# Mutating a minibinder against a Grimontia NIPSNAP protein

The starting design is an 82-residue minibinder that lays its first helix against a NIPSNAP domain-containing protein from Grimontia, with its second helix lending support.

Target sequence: MISMHGLYELKPEQDQSEFEQAFTAYAKQLYDMGLNIGWQSFSRRPHPGYNLAPPDQEGLVAMFFEDDEQANRCWDVVSADEEPIASLHRGVNQKVTNISFFYSDVNTHNV

Starting design: SIESAEELRIQFFVLVNILENQIHIKPEDKERLGRVLEDGRLEASELIREAEETGRVDEERIERLKEQVRKAGARLEELIAQ

Binder F13 nestles among target W75, V78, S79, D81 and H89. To one side, binder R9 and R41 reach the target's D76 to D81 stretch. To the other, binder N17, E20 and N21 gather around target N93.

All structures and binding effects here are computed estimates that only experiments could confirm. Each mutation is made in the binder and judged against the working design, the best so far, which is initially the starting design.

## E20K

Binder E20 forms a salt bridge with target R90 and hydrogen bonds to N93 and Q94, while its backbone bonds to K11. What does reversing its charge do?

The modelled interface deteriorates sharply, leaving no reliable pose. Lysine probably turns attraction to target R90 into repulsion.

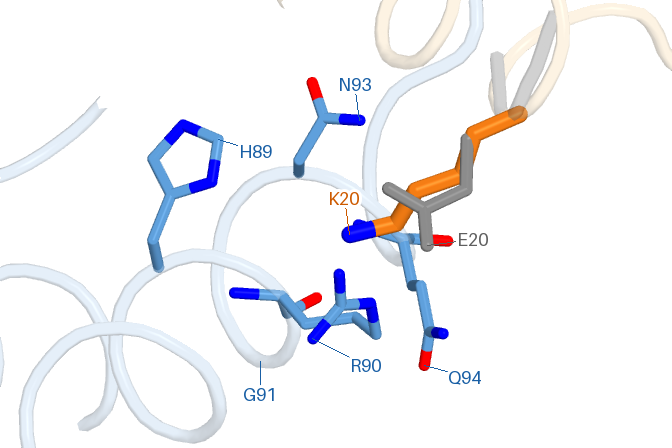
E20K overlaid on the working design's pose, with the old side chain gray, the new one orange and target residues, including R90, N93 and Q94, blue. Here and below, any dashes link polar atoms that lie close in one sampled model; the text goes by what most predictions agree on, which may be fewer bonds.

## R9H

In helix 1, binder R9 hydrogen bonds to target S79 and the D76 backbone, and rests against S79 and A80. How does histidine compare?

It is expected to hurt greatly, and the binder's placement becomes uncertain. Histidine is likely too short to reproduce these bonds.

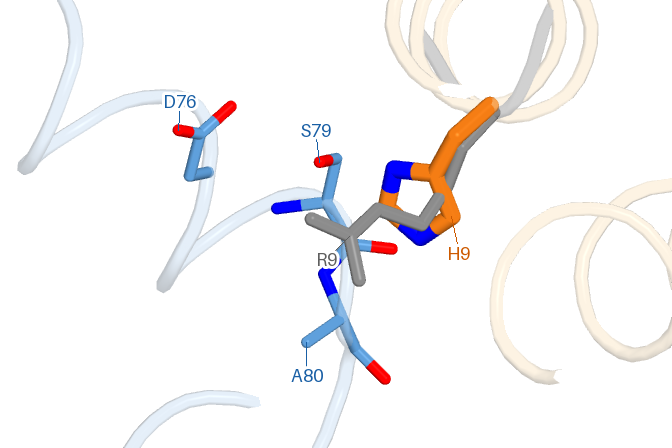
R9H overlaid on the working design's pose, near target D76, S79 and A80.

## I23T

Binder I23, in the loop after helix 1, leans on target K11. What happens with a small, polar threonine?

The modelled interface is about as good as before, and isoleucine stays. Threonine also touches target K11, which may explain the tolerance, although binder E20 loses its bond to target Q94.

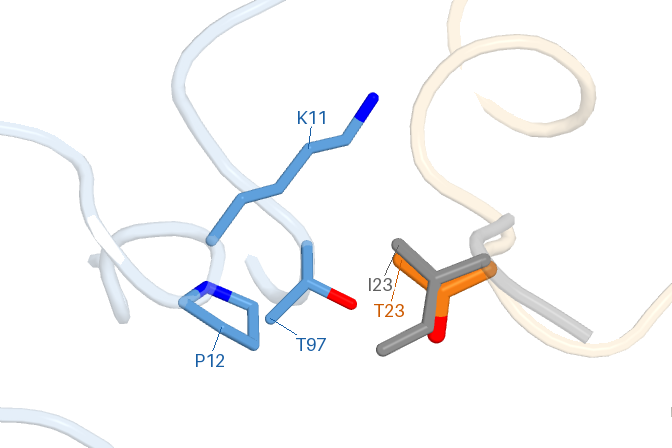
I23T beside target K11, P12 and T97.

## N17E

Binder N17, in helix 1, touches target N93 and hydrogen bonds to it through its own backbone. How does glutamate fare?

This mutation is expected to hurt badly. No dependable pose emerges, but a longer, charged side chain may be hard to accommodate here.

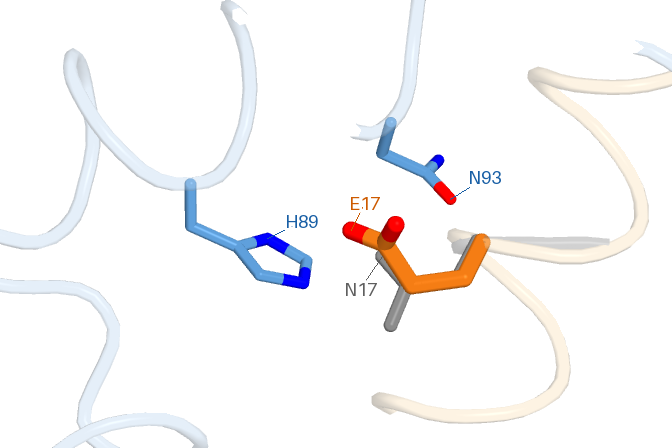
N17E overlaid on the working design's pose, near target H89 and N93.

## N17Y

What if an aromatic tyrosine takes binder N17's place against target N93?

The modelled interface deteriorates severely, with no trustworthy arrangement of the partners. The ring is plausibly too bulky for the space.

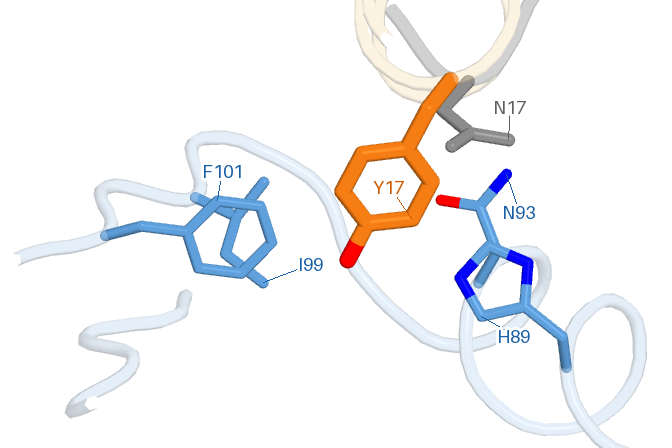
N17Y with target H89, N93, I99 and F101.

## N17L

Leucine is close to asparagine in size but nonpolar. What does it do at binder position 17, beside target N93?

It is expected to hurt. Leucine keeps the contacts with target N93 and adds H89, but binder E20 loses its hold on target Q94. That disturbance may outweigh the added packing.

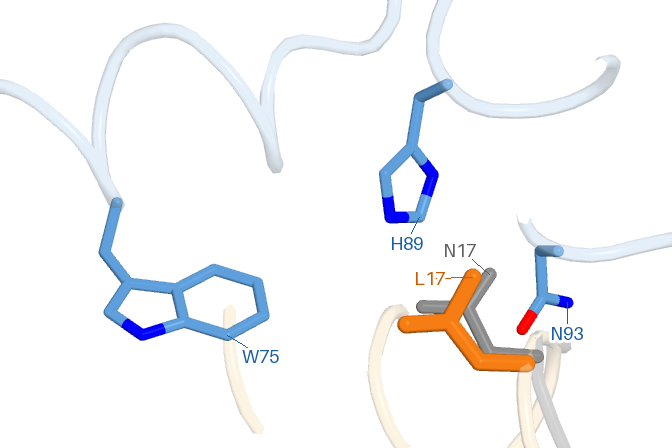
N17L with target W75, H89 and N93.

## R41L

From helix 2, binder R41 hydrogen bonds to the backbone of target S79 and A80 and lies against D81. What follows from a swap to leucine?

A large deterioration follows, and the modelled complex has no settled pose. Leucine's side chain cannot donate hydrogen bonds, so helix 2 probably loses its anchor.

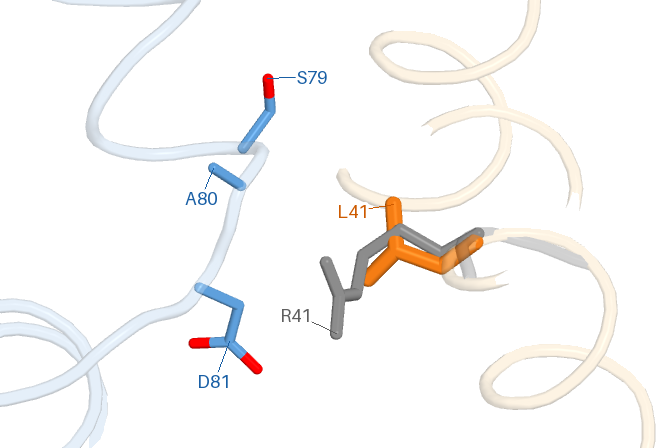
R41L overlaid on the working design's pose, near target S79, A80 and D81.

## N21G

At the end of helix 1, binder N21 hydrogen bonds with target N93, V96 and T97 and fits against the latter two. How does glycine affect the design?

Glycine is expected to hurt greatly, and the binder cannot be placed reliably. Removing the side chain likely dismantles this network and may loosen the helix.

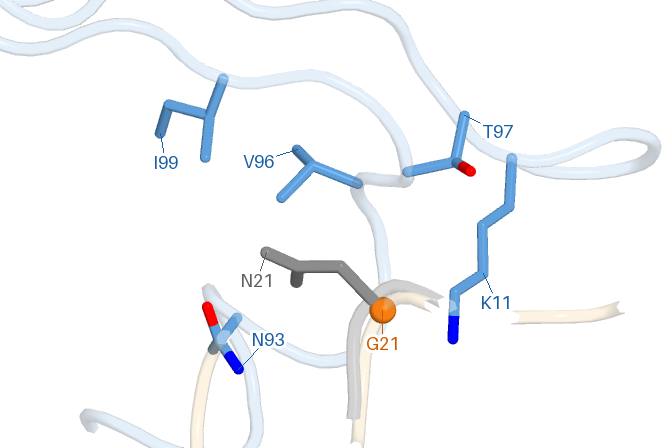
N21G overlaid on the working design's pose, near target N93, V96 and T97.

## N21S

Serine offers a hydroxyl where binder N21 presents an amide to target N93 and V96. What is the result?

The modelled interface deteriorates steeply, with no clear pose. Polarity alone seems insufficient without the amide's reach and geometry.

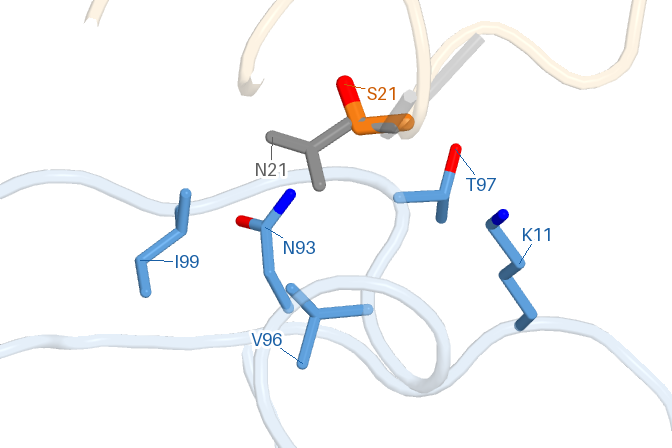
N21S overlaid on the working design's pose, near target N93, V96 and T97.

## R41N

Binder R41 donates hydrogen bonds to the target backbone at S79 and A80. How does asparagine, another donor, perform?

It is expected to hurt severely, and the docking becomes uncertain. Like leucine, it lacks arginine's length and positive charge, both of which may matter near target D81.

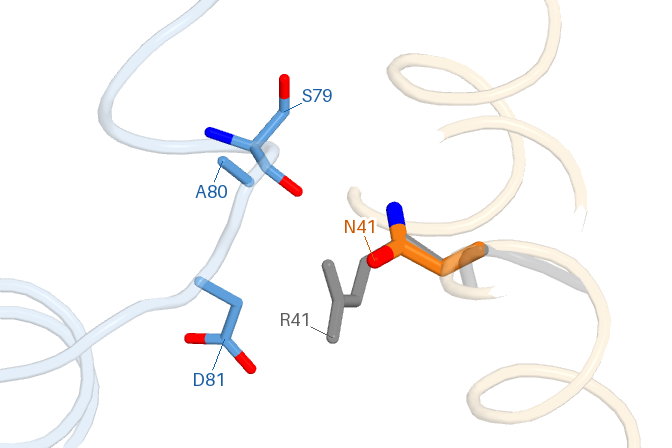
R41N overlaid on the working design's pose, near target S79, A80 and D81.

## R9Y

Binder R9 combines hydrogen bonding and packing across target D76, S79 and A80. What does tyrosine, capable of both, bring?

The modelled interface deteriorates greatly, and no convincing pose remains. A rigid ring probably cannot follow arginine's path to these partners.

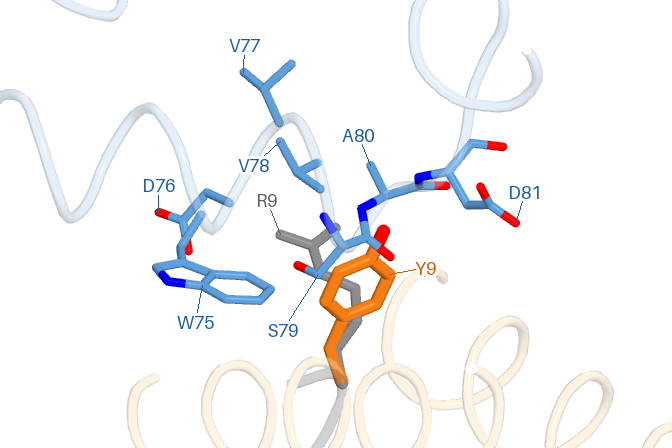
R9Y overlaid on the working design's pose, along target W75 to D81.

## R9K

Lysine preserves the charge of binder R9, next to target D76 and S79. How does this design fare?

Even lysine is expected to hurt badly, leaving the pose unresolved. Together with histidine and tyrosine, this suggests a need for arginine's long reach and flat, hydrogen-bonding guanidinium group.

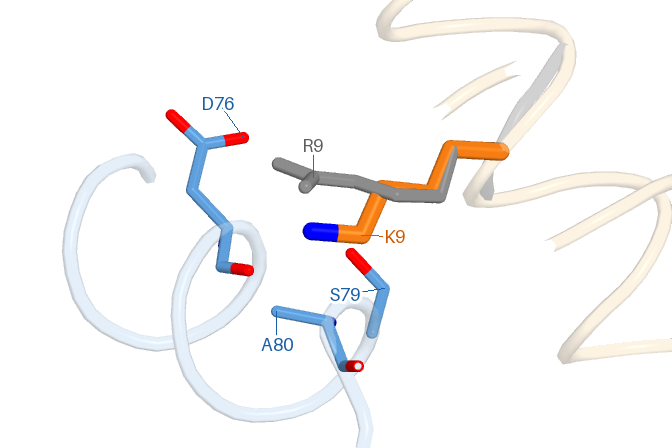
R9K overlaid on the working design's pose, near target D76, S79 and A80.

## V16R

Binder V16, in helix 1, has no lasting contact with the target. What happens when it becomes arginine?

The modelled interface improves, and V16R enters the working design. R16 forms a salt bridge with target D81, and binder V14 now meets target W75. The bridge probably outweighs R16's closeness to the positive target R90 and the loss of binder E20's bond to target N93.

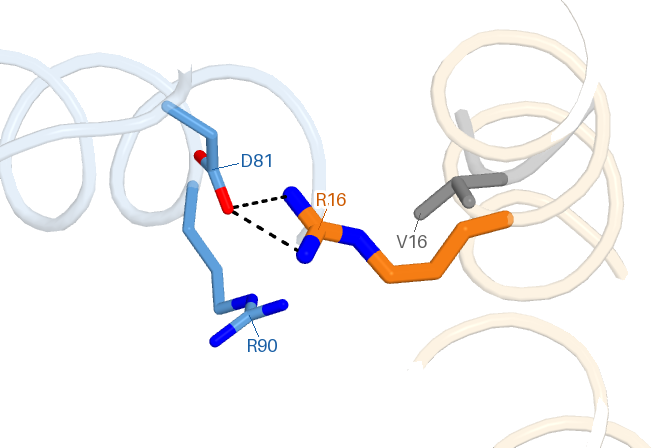
V16R with target D81 and R90.

## R56E

Binder R56 sits in a loop and makes no consistent target contact. What does a charge reversal do here?

It is expected to make little difference and is not kept. Glutamate does not engage the target either, presumably because the loop is too distant.

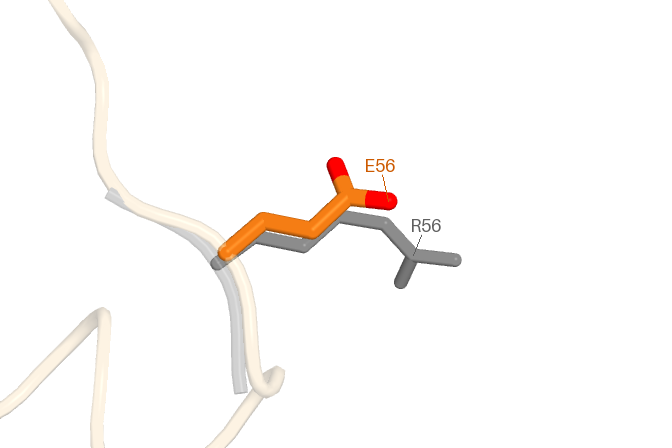
R56E, with no target residue close enough to draw.

## N17T

Binder N17 still sits against target N93. How does threonine, short and branched, compare?

Threonine is expected to help, and it joins V16R in the working design. It keeps the backbone bond to target N93 and touches H89, while binder I18 reaches target I99. Some polar contacts go, including binder E20's salt bridge with target R90. Given the glutamate, tyrosine and leucine results, compactness may be what suits this spot, though those designs lack R16.

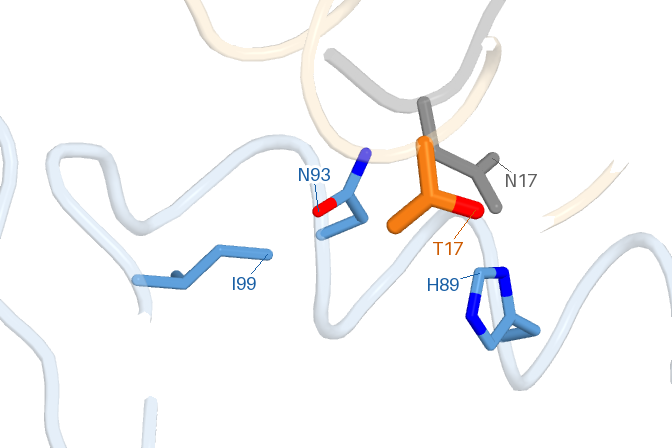
N17T with target H89, N93 and I99.

## E6R

Early in helix 1, binder E6 lies against target D76, which is also negative. What is the effect of arginine?

The modelled interface improves, so the working design takes on E6R. R6 forms a salt bridge with target D76, and binder R9 recovers its hydrogen bonds to target S79 and the D76 backbone. Exchanging repulsion for attraction is the likely cause.

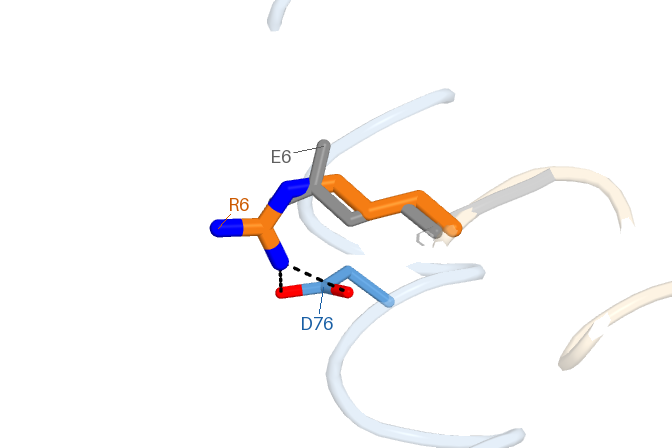
E6R beside target D76.

## Q22I

Binder Q22, just past helix 1, only grazes target T97. What does isoleucine change?

It is expected to hurt, so glutamine stays. Isoleucine likewise skims target T97, and binder N21 gains contact with target I99. These contacts do not explain the decline.

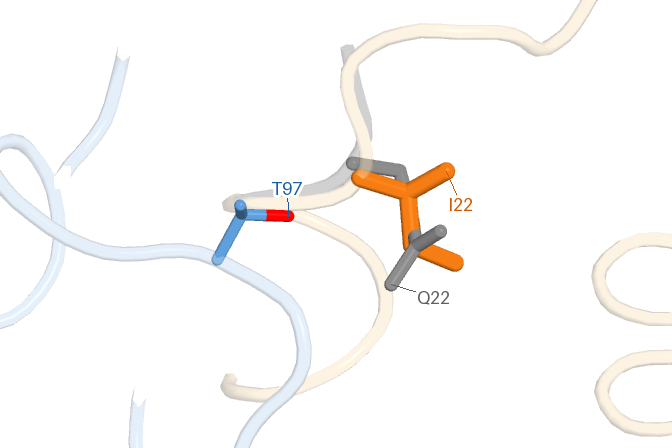
Q22I beside target T97.

## N21D

Binder N21 now hydrogen bonds with target N93 and T97 and also touches V96. How does aspartate, similar in shape but charged, fare?

The modelled interface deteriorates sharply. D21 bonds to target T97 and the backbone of N98 and I99, leaving N93, while binder T17 and I18 lose their target contacts. Aspartate lacks the amide's hydrogen-bond donor, which probably drives it to new partners at its neighbours' expense.

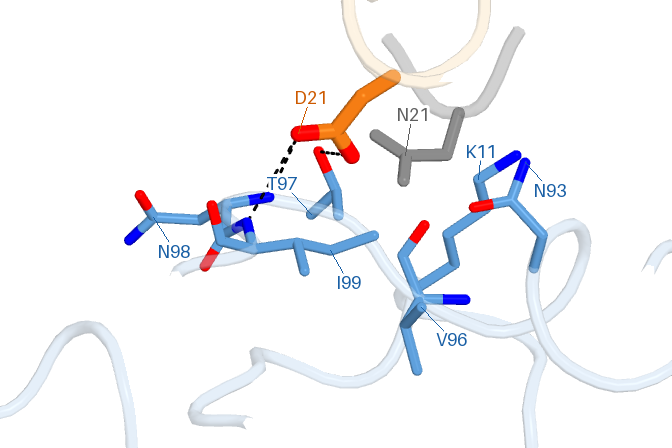
N21D with target N93, V96, T97, N98 and I99.

## Q22R

What happens if arginine replaces binder Q22, with its glancing contact on target T97?

The modelled interface holds about level, and the working design is unchanged. R22 hydrogen bonds to target N98, but a bond at the rim may gain little over bonding to water.

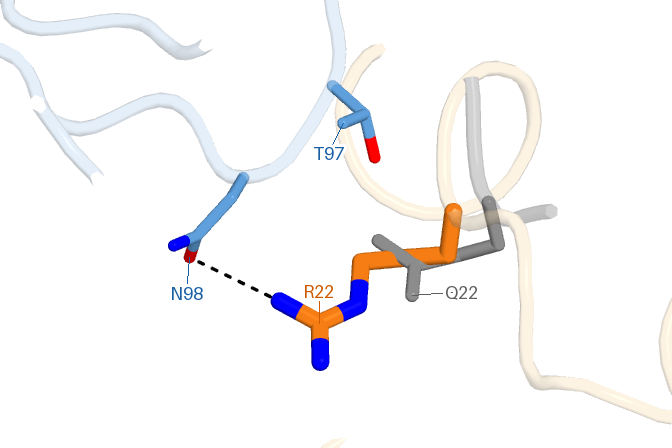
Q22R with target T97 and N98.

## The design carried forward

The best design overall carries E6R, V16R and N17T, and its modelled interface is far better than the starting one, with a confidently predicted pose.

Final design: SIESARELRIQFFVLRTILENQIHIKPEDKERLGRVLEDGRLEASELIREAEETGRVDEERIERLKEQVRKAGARLEELIAQ

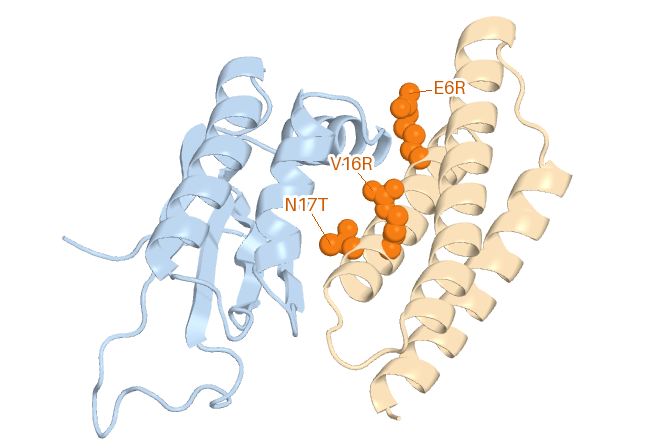
The final complex, with the target pale blue, the binder pale orange and the side chains from E6R, V16R and N17T as orange spheres.

## What this target wants from a binder

The predictions favor arginines facing the target's D76 to D81 stretch. Binder R6 and R16 pair with target D76 and D81 respectively, while binder R9 and R41 grip the target backbone and tolerate none of the replacements tried. Nonpolar packing comes from binder I10, F13 and V14 on target W75, and binder I18 on target I99, although no mutation tests these positions.

Near target N93, the predictions favor a compact threonine at binder position 17 and asparagine at 21. They disfavor larger side chains at 17, glycine, serine or aspartate at 21, isoleucine at 22 and a negative charge at 6. Lysine at 20 is also expected to hurt, judging from the starting design, though E20's contacts fade in the final one. Binder loop positions 23 and 56 appear indifferent to the mutations tried.